# Designing a minibinder against an Azorhizobium DUF6165 family protein

The target was a DUF6165 family protein from Azorhizobium.

Target sequence: MTDHDKTPVQSHSGPAATPAPLEVSIPISLGELLDKVSILEIKSERITQPERLVNVHHELALLNAARDATLGPLSAEIASLAQQLKAVNERIWDAEEVVHGEDHATLSDAAFLRQARIAFEQNDSRARLKRKINDLTGSAVVEEKSYPNFGEEG

Starting binder: SDSDLTEEEREALNKKIMKEVKKLIGEGNYREAIKKLFDLLEDNPNNKELAKKVREILIDLLSIPIRGPTGQAMEDLAKILASV

A model of the two together, with the target as the first chain:
């Protein structure tokens, strides 16, 4: 696995001798941003390999900076929804660990089904929470299915 | 599922449901596809071959939102679905 190139601690305002990294900025909804942040927080708490943690912490810092630059303090209602969103993603992570684990083949069908239902039902809650955050903040960005969407409310 | 079905009726029903699952996945209706896969697994406790296929599809469908880059599991899923 190729190491991340570390960005030097240098100003980009210097002469044009050093090319900037190629990055693209795109608009995303607040619900999507908070969802990504919550998943990175879970990764930072659960992953033990130091090389992977460096990458997780770097991305988390970038997204936290983007959130802070876009918003002042979150309203109490949005902060509560963000906490609920993290809790939902923790339940999905735990269920996914069971169904994807190296020992998943030894799982009885009943045990597999119990965990798969948890992941399914909590993904429904995840989508609902993201939608509510977006509705409360008036997001004009509507993401069409970049991955399976379980929580189609109609 | 109906516990009164013969083995042949059960197999025919399972094939029909799997066809519906493939259609639902192709339409992007993953919620209904997953619900049908849960029923297949629950209703066929002694069919190891079906359970293996159903569990593989479920693992792919359920993993996409949380674990990694979007799109890769869709390609893996298309491969699995072609094999059923």
């Amino acid at each position: 696995m190729t190491d991340h190139d570390k960005t030097p601690v240098q100003s980009h305002s210097g002469p044009a001798a050093t090319p900037a990294p190629l990055e693209v900025s795109i608009p995303i909804s607040l619900g999507e941003l908070l969802d990504k942040v919550s998943i990175l927080e879970i990764k930072s708490e659960r992953i033990t390999q130091p090389e992977r943690l460096v990458n997780v912490h770097h991305e988390l810092a970038l997204l936290n900076a983007a959130r802070d630059a876009t918003l002042g303090p979150l309203s109490a209602e949005i902060a509560s929804l963000a906490q609920q969103l993290k809790a939902v993603n923790e339940r999905i992570w735990d269920a996914e660990e069971v169904v994807h684990g190296e020992d998943h083949a030894t799982l009885s069908d009943a045990a597999f089904l119990r965990q798969a239902r948890i992941a399914f039902e909590q993904n429904d809650s995840r989508a609902r929470l993201k939608r509510k955050i977006n509705d409360l903040t008036g997001s004009a960005v509507v993401e069409e299915k970049s991955y399976p969407n379980f929580g189609e409310e109609g | 599922s109906d516990s009164d079905l013969t083995e042949e009726e059960r197999e025919a029903l399972n094939k029909k449901i799997m066809k519906e699952v493939k259609k639902l996945i192709g339409e992007g209706n993953y919620r209904e596809a997953i619900k049908k896969l849960f029923d297949l697994l629950e209703d066929n406790p002694n069919n190891k071959e079906l359970a293996k296929k159903v569990r593989e599809i479920l693992i792919d469908l359920l993993s996409i939102p949380i674990r990694g880059p979007t799109g890769q599991a869709m390609e893996d899923l298309a491969k699995i679905l072609a094999s059923v």

Every structure and outcome described here came from a model's prediction, not from an experiment.

## 1. Y30F+L58I

Binder Y30, in helix 2, rested against target P148, and L58, in helix 3, against target F112. Predicted binding was about the same, so the starting design remained the parent. F30 and I58 kept the same partners, suggesting that these contacts needed neither the tyrosine hydroxyl nor leucine's exact shape.

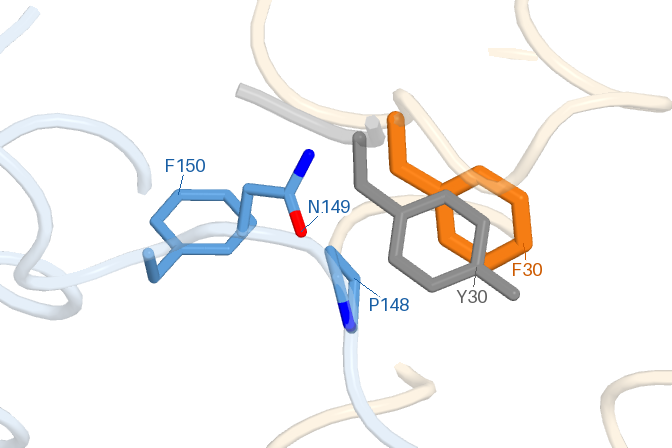
Y30F beside target P148, N149 and F150, with the old side chain gray, the new one orange and target residues blue. Here and below, any dashes link polar atoms that lie close in one sampled model; a bond that most other predictions lack is treated as absent in the text.

## 2. Y30V+R55W

Binder Y30 touched target P148. R55, in helix 3, formed a salt bridge with target D109, hydrogen-bonded to the backbone of H104 and L107, and lay against F112. The pair was predicted to weaken binding greatly and was dropped. The mutant could not be placed reliably on the target. Tryptophan lacks arginine's charge and spread of hydrogen-bond donors, a plausible cause, although Y30V may have contributed.

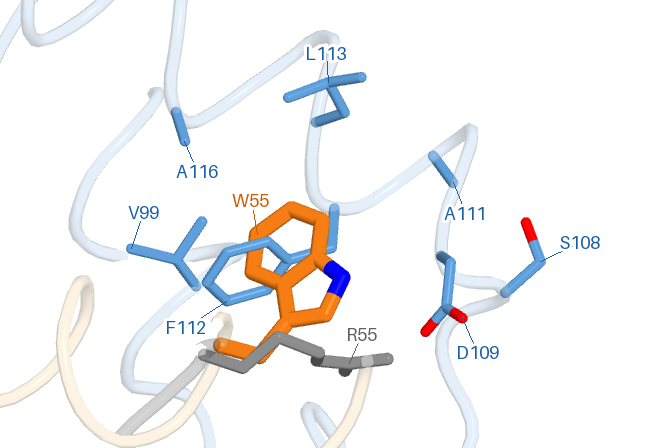
R55W laid onto the parent's pose, near target V99, D109, F112 and L113.

## 3. I64N

In helix 3, binder I64 leaned on target Y147. The change was predicted to strengthen binding, and this mutant became the parent. N64 had no consistent partner, and the binder shifted: P65 lost its backbone hydrogen bond to target R126, and I66 left target I39 and I92. These losses did not explain the improvement.

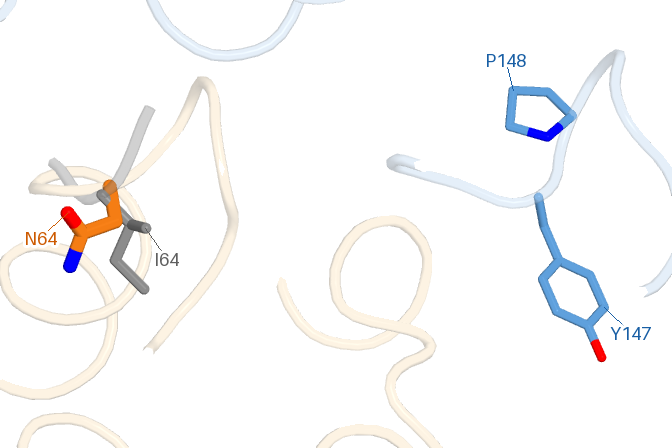
I64N with target Y147 and P148.

## 4. L58M+L62Y

Both leucines sat in binder helix 3, L58 against target F112 and L62 against target A116 and F120. Replacing them was predicted to weaken binding sharply, and the parent was kept. The binder took a different pose, in which M58 only grazed target L113 and Y62 made no lasting contact. A larger, more polar tyrosine may have fitted the nonpolar patch poorly, but the two changes were not separated.

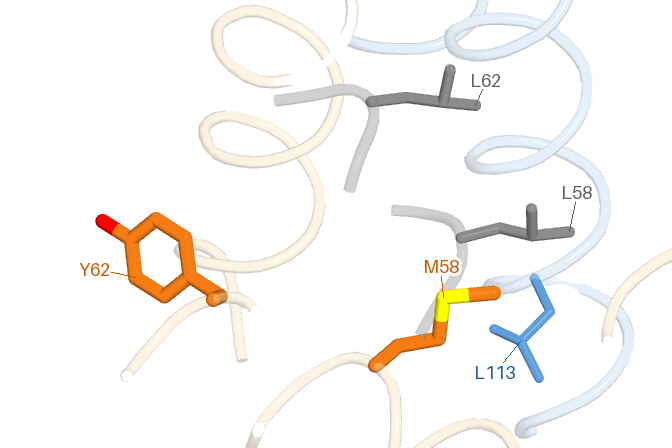
L58M+L62Y near target L113, with the old binder laid onto the new pose.

## 5. L50F

Binder L50, in helix 3, had no regular contact with the target. Phenylalanine left predicted binding essentially unchanged and was not retained. F50 also stayed off the target, which probably explained the indifference, although binder E42 stopped packing against target L113.

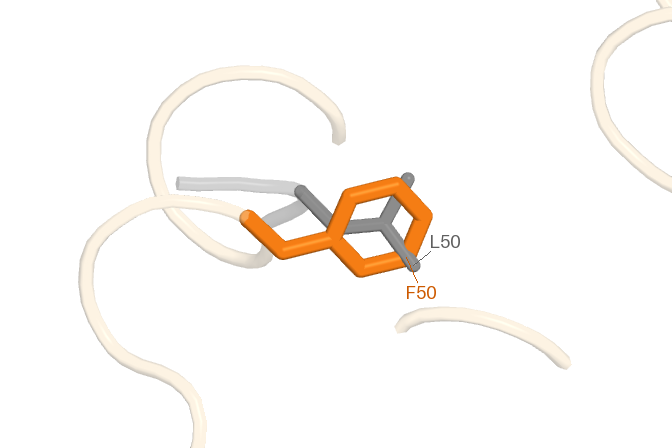
L50F, with no target residue close enough to draw.

## 6. S63K

From helix 3, binder S63 brushed target E96 and H100. Lysine was predicted to weaken binding, so serine stayed. K63 lay against target H100 in a shifted pose and formed no salt bridge with E96. The long side chain may have displaced the helix without gaining a charge partner in return.

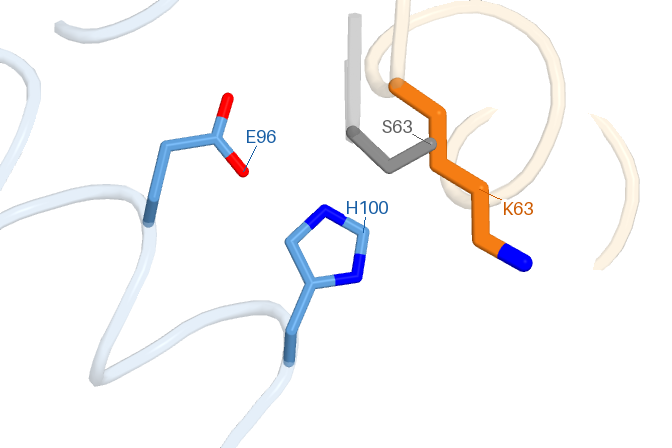
S63K with target E96 and H100.

## 7. P65V+P69E

Binder P65, in helix 3, sat against target N123, while P69, in a loop, had no steady partner. Together the changes were predicted to strengthen binding, and both joined I64N in the new parent. V65 only grazed target N123, and E69 lightly touched target E32 and R126. The pose shifted, however, and binder I66 gained packing against target I92, E96 and N123. Proline restricts the backbone and lacks an amide hydrogen, so removing one or both may have let this segment seat I66 better. Neither change could be credited alone.

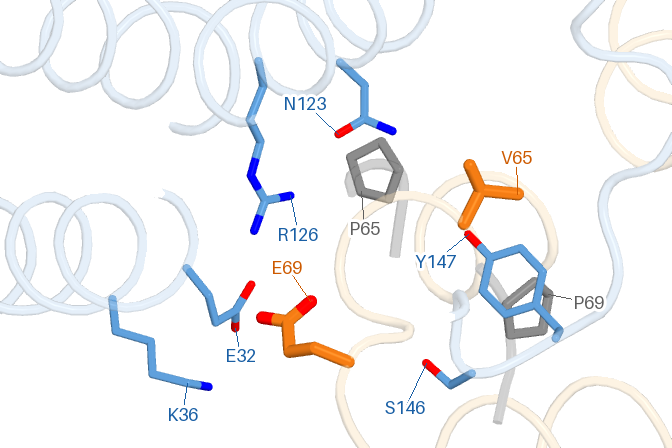
P65V+P69E near target E32, N123, R126 and Y147, with the old binder laid onto the new pose.

## 8. N29D

Binder N29, a loop residue, made glancing contact with target G151. The mutant was predicted to bind about as well as the parent and was set aside. The pose shifted and D29 held no stable contact, so the added charge apparently had nothing to pair with.

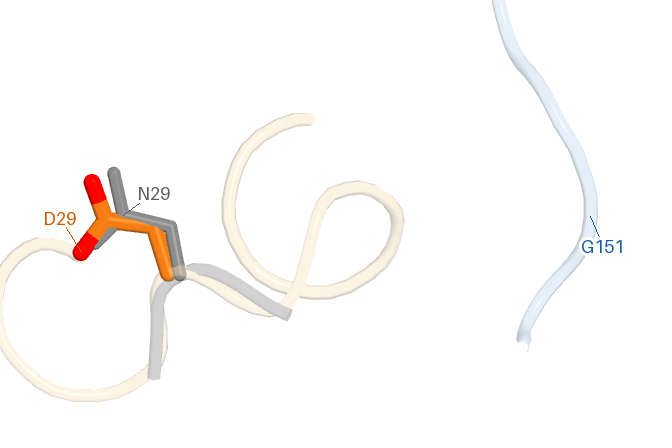
N29D beside target G151.

## 9. L62W

Binder L62 lay on the nonpolar patch formed by target A116 and F120. Tryptophan there was predicted to weaken binding, and leucine was kept. W62 spread across target A95, E96, V99, H100, F112, Q115, A116, A119 and F120, and hydrogen-bonded to E96. In the shifted pose binder I66 reached target F120, but R31 and K35 lost their hold on that ring, and binder L41 left target F112. The bulky indole probably won its contacts at the expense of helix 2's fit.

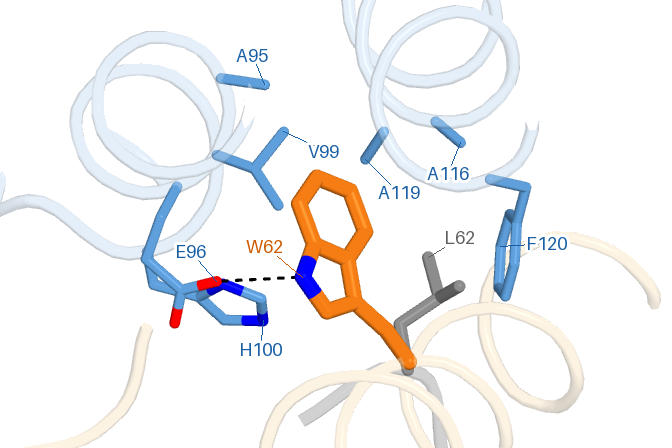
L62W among target E96, V99, H100, A116, A119 and F120.

## 10. Y30W+L58F

In this parent binder Y30 had no consistent target contact, and L58 still met target F112. The two larger side chains were predicted to weaken binding severely and were discarded. W30 found no partner, while F58 touched both target F112 and F120. The binder shifted, and its R31 and K35 again came off target F120. The resemblance to L62W suggested that bulk on this face of helix 3 unseated helix 2, though a role for Y30W could not be excluded.

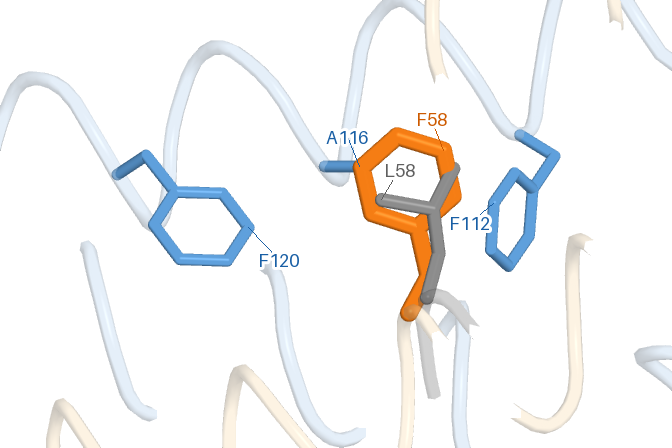
L58F with target F112, A116 and F120.

## 11. Y30F+L58I

The changes of mutant 1 were made on the current parent, where binder Y30 lacked a steady partner and L58 touched target F112. Once more the prediction showed no appreciable difference in binding, and the parent stood. Despite a shifted pose, I58 stayed on target F112, and F30 remained unengaged. Isoleucine probably fitted because it matches leucine in size and nonpolar character.

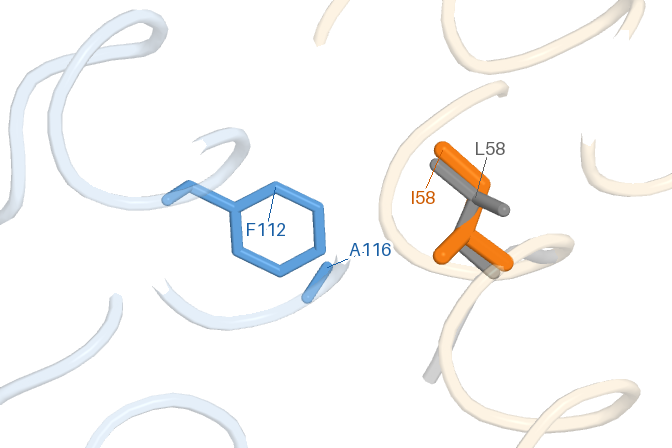
L58I with target F112 and A116.

## 12. R31K

Binder R31, in helix 2, formed a salt bridge with target D124 and lay against F120 and E152. Lysine was predicted to neither strengthen nor weaken binding noticeably, and arginine was retained. K31 kept the salt bridge and the contact with target F120, although it lost E152 and came near the like charge of target K145. A positive charge on a long aliphatic stem appeared to be enough here.

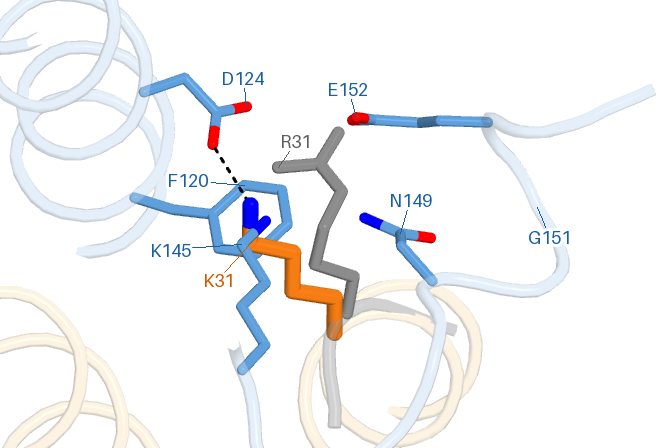
R31K with target F120, D124, K145 and E152.

## 13. L58I+I66L

Binder L58 touched target F112. I66, further along helix 3, nestled among target I92, E96, A119 and N123, with a backbone hydrogen bond to R126. Predicted binding held level, and neither change was carried forward. I58 kept its partner, L66 kept all but target A119, and binder I59 gained contact with target V99. Both sites seemed to accept different branching at the same volume.

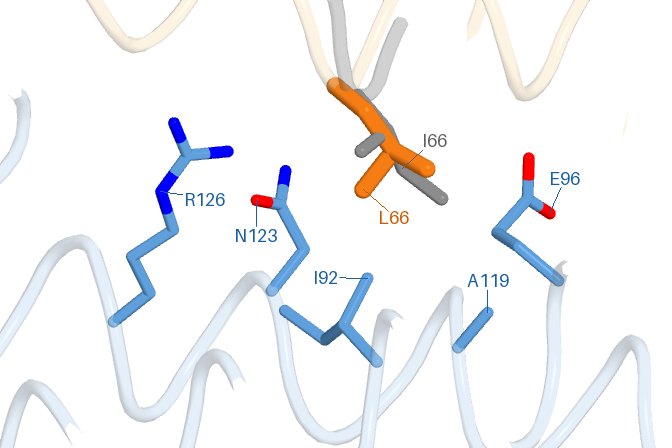
I66L with target I92, E96, A119, N123 and R126.

## 14. I66F

The side chain of binder I66 occupied the space between target I92, E96, A119 and N123. Phenylalanine was predicted to weaken binding and was not adopted. The pose shifted, and F66 kept only the backbone hydrogen bond to target R126. The rigid ring was probably too large for a site that accommodated isoleucine or leucine.

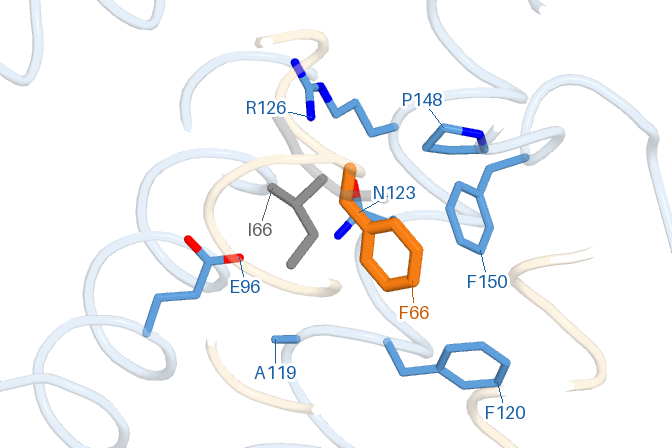
I66F near target E96, A119, F120, N123 and R126.

## 15. E69N

From its loop, binder E69 just reached target E32 and R126. With asparagine, predicted binding scarcely moved, and the parent was unchanged. N69 made no persistent contact. The gain in mutant 7 was therefore unlikely to have depended on glutamate's charge, though the removal of P69 could still have mattered.

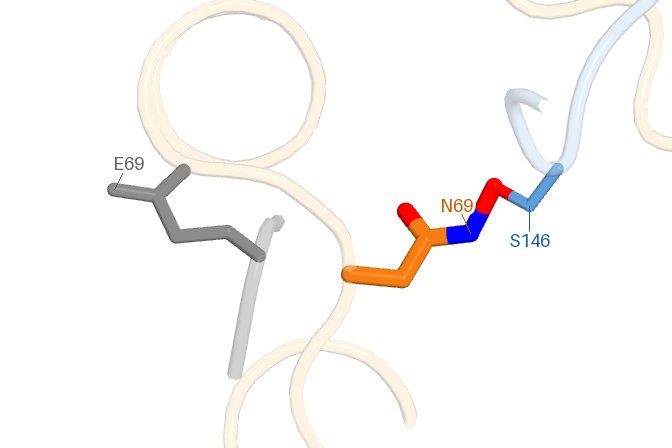
E69N near target S146, with the old binder laid onto the new pose.

## 16. N64L

Binder N64, in helix 3, had no regular partner on the target. Leucine was predicted to leave binding much as it was, so asparagine stayed. L64 was equally unengaged, although the pose shifted and binder V65 gained a backbone hydrogen bond to target N123. Since a nonpolar residue served as well, the benefit of I64N probably did not come from polarity. Losing isoleucine's branch next to the backbone was one possible explanation.

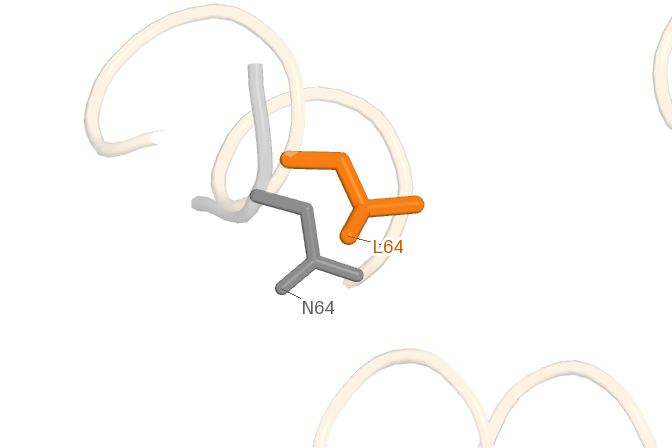
N64L, with no target residue near enough to show.

## 17. R55W+I66N

Binder R55 engaged target D109, F112 and the backbone of H104 and L107. Binder I66 lay among target I92, E96, A119 and N123 and made its backbone hydrogen bond to R126. This mutant was predicted to weaken binding drastically and was dropped. No dependable pose emerged, as with the other mutant carrying R55W. That pattern pointed to the loss of arginine's polar network, but R55W was never tested alone, and a small polar residue at 66 could also have cost packing.

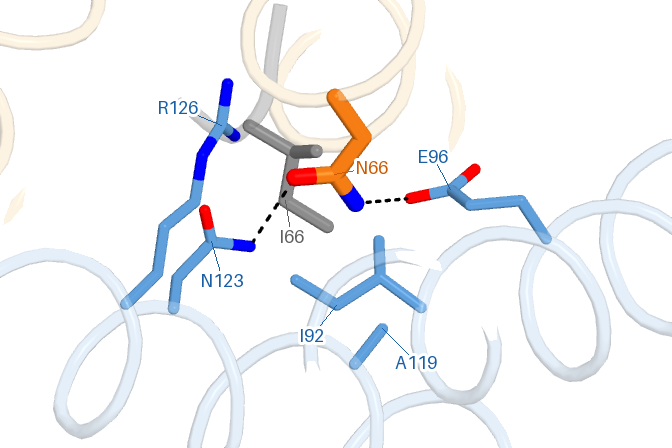
I66N with target I92, E96, A119, N123 and R126.

## 18. V65F

Binder V65, in helix 3, only skimmed target N123. Binding was predicted to be comparable with phenylalanine, and valine was kept. F65 lay against target F120, N123 and Y147. There appeared to be room for a ring here, but the contacts did not explain why the extra packing brought no gain.

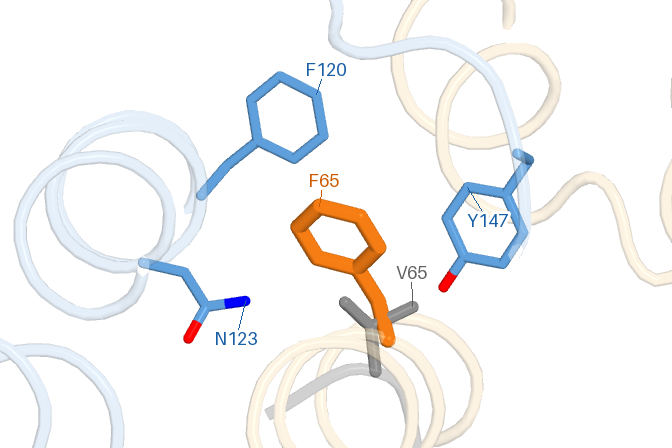
V65F with target F120, N123 and Y147.

## The best design and what the target favored

The best design was mutant 7, carrying I64N+P65V+P69E relative to the start. It was predicted to bind more strongly than the starting binder, and its interface was modelled with confidence.

Final binder: SDSDLTEEEREALNKKIMKEVKKLIGEGNYREAIKKLFDLLEDNPNNKELAKKVREILIDLLSNVIRGETGQAMEDLAKILASV

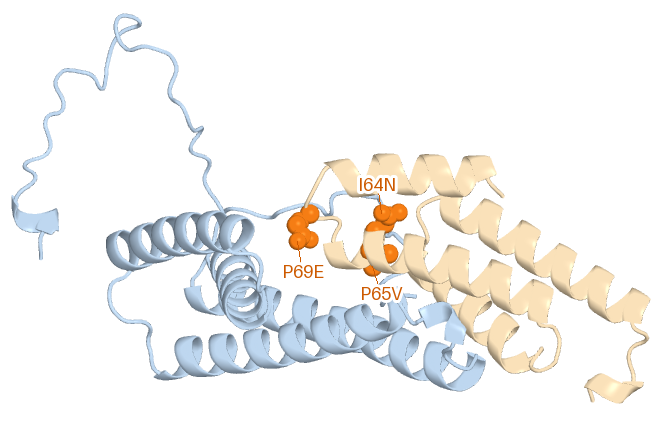
The final complex, with the target pale blue, the binder pale orange and the side chains changed by I64N+P65V+P69E as orange spheres.

The predictions favored a nonpolar binder face over target F112, L113, A116 and F120. Helix 2 supplied I34, F38, L41 and the stems of R31 and K35, and helix 3 supplied L58, I59 and L62. Salt bridges surrounded this patch, pairing binder R31 with target D124, E42 with R117, K48 and R55 with D109, and R67 with E96. Of these binder positions only 31, 55, 58 and 62 were varied, so the roles of the rest were inferred from the modelled structure.

Position 31 accepted arginine or lysine. Arginine remained the favored choice at 55, where it also bonded to the target backbone. Medium-sized aliphatic side chains suited the packed sites: leucine at 62, and leucine or isoleucine at 58 and 66. Around I66, the predictions favored asparagine or leucine over isoleucine at 64, and replacement of the prolines at 65 and 69 as a pair, with some latitude in what replaced them.

The predictions disfavored tryptophan at 62, lysine at 63 and phenylalanine at 66. Mutants with tryptophan at 55, phenylalanine at 58 or tyrosine at 62 fared worst, although each carried a second change. Overall, they favored side chains sized to keep both helices seated over larger ones that touched more of the target.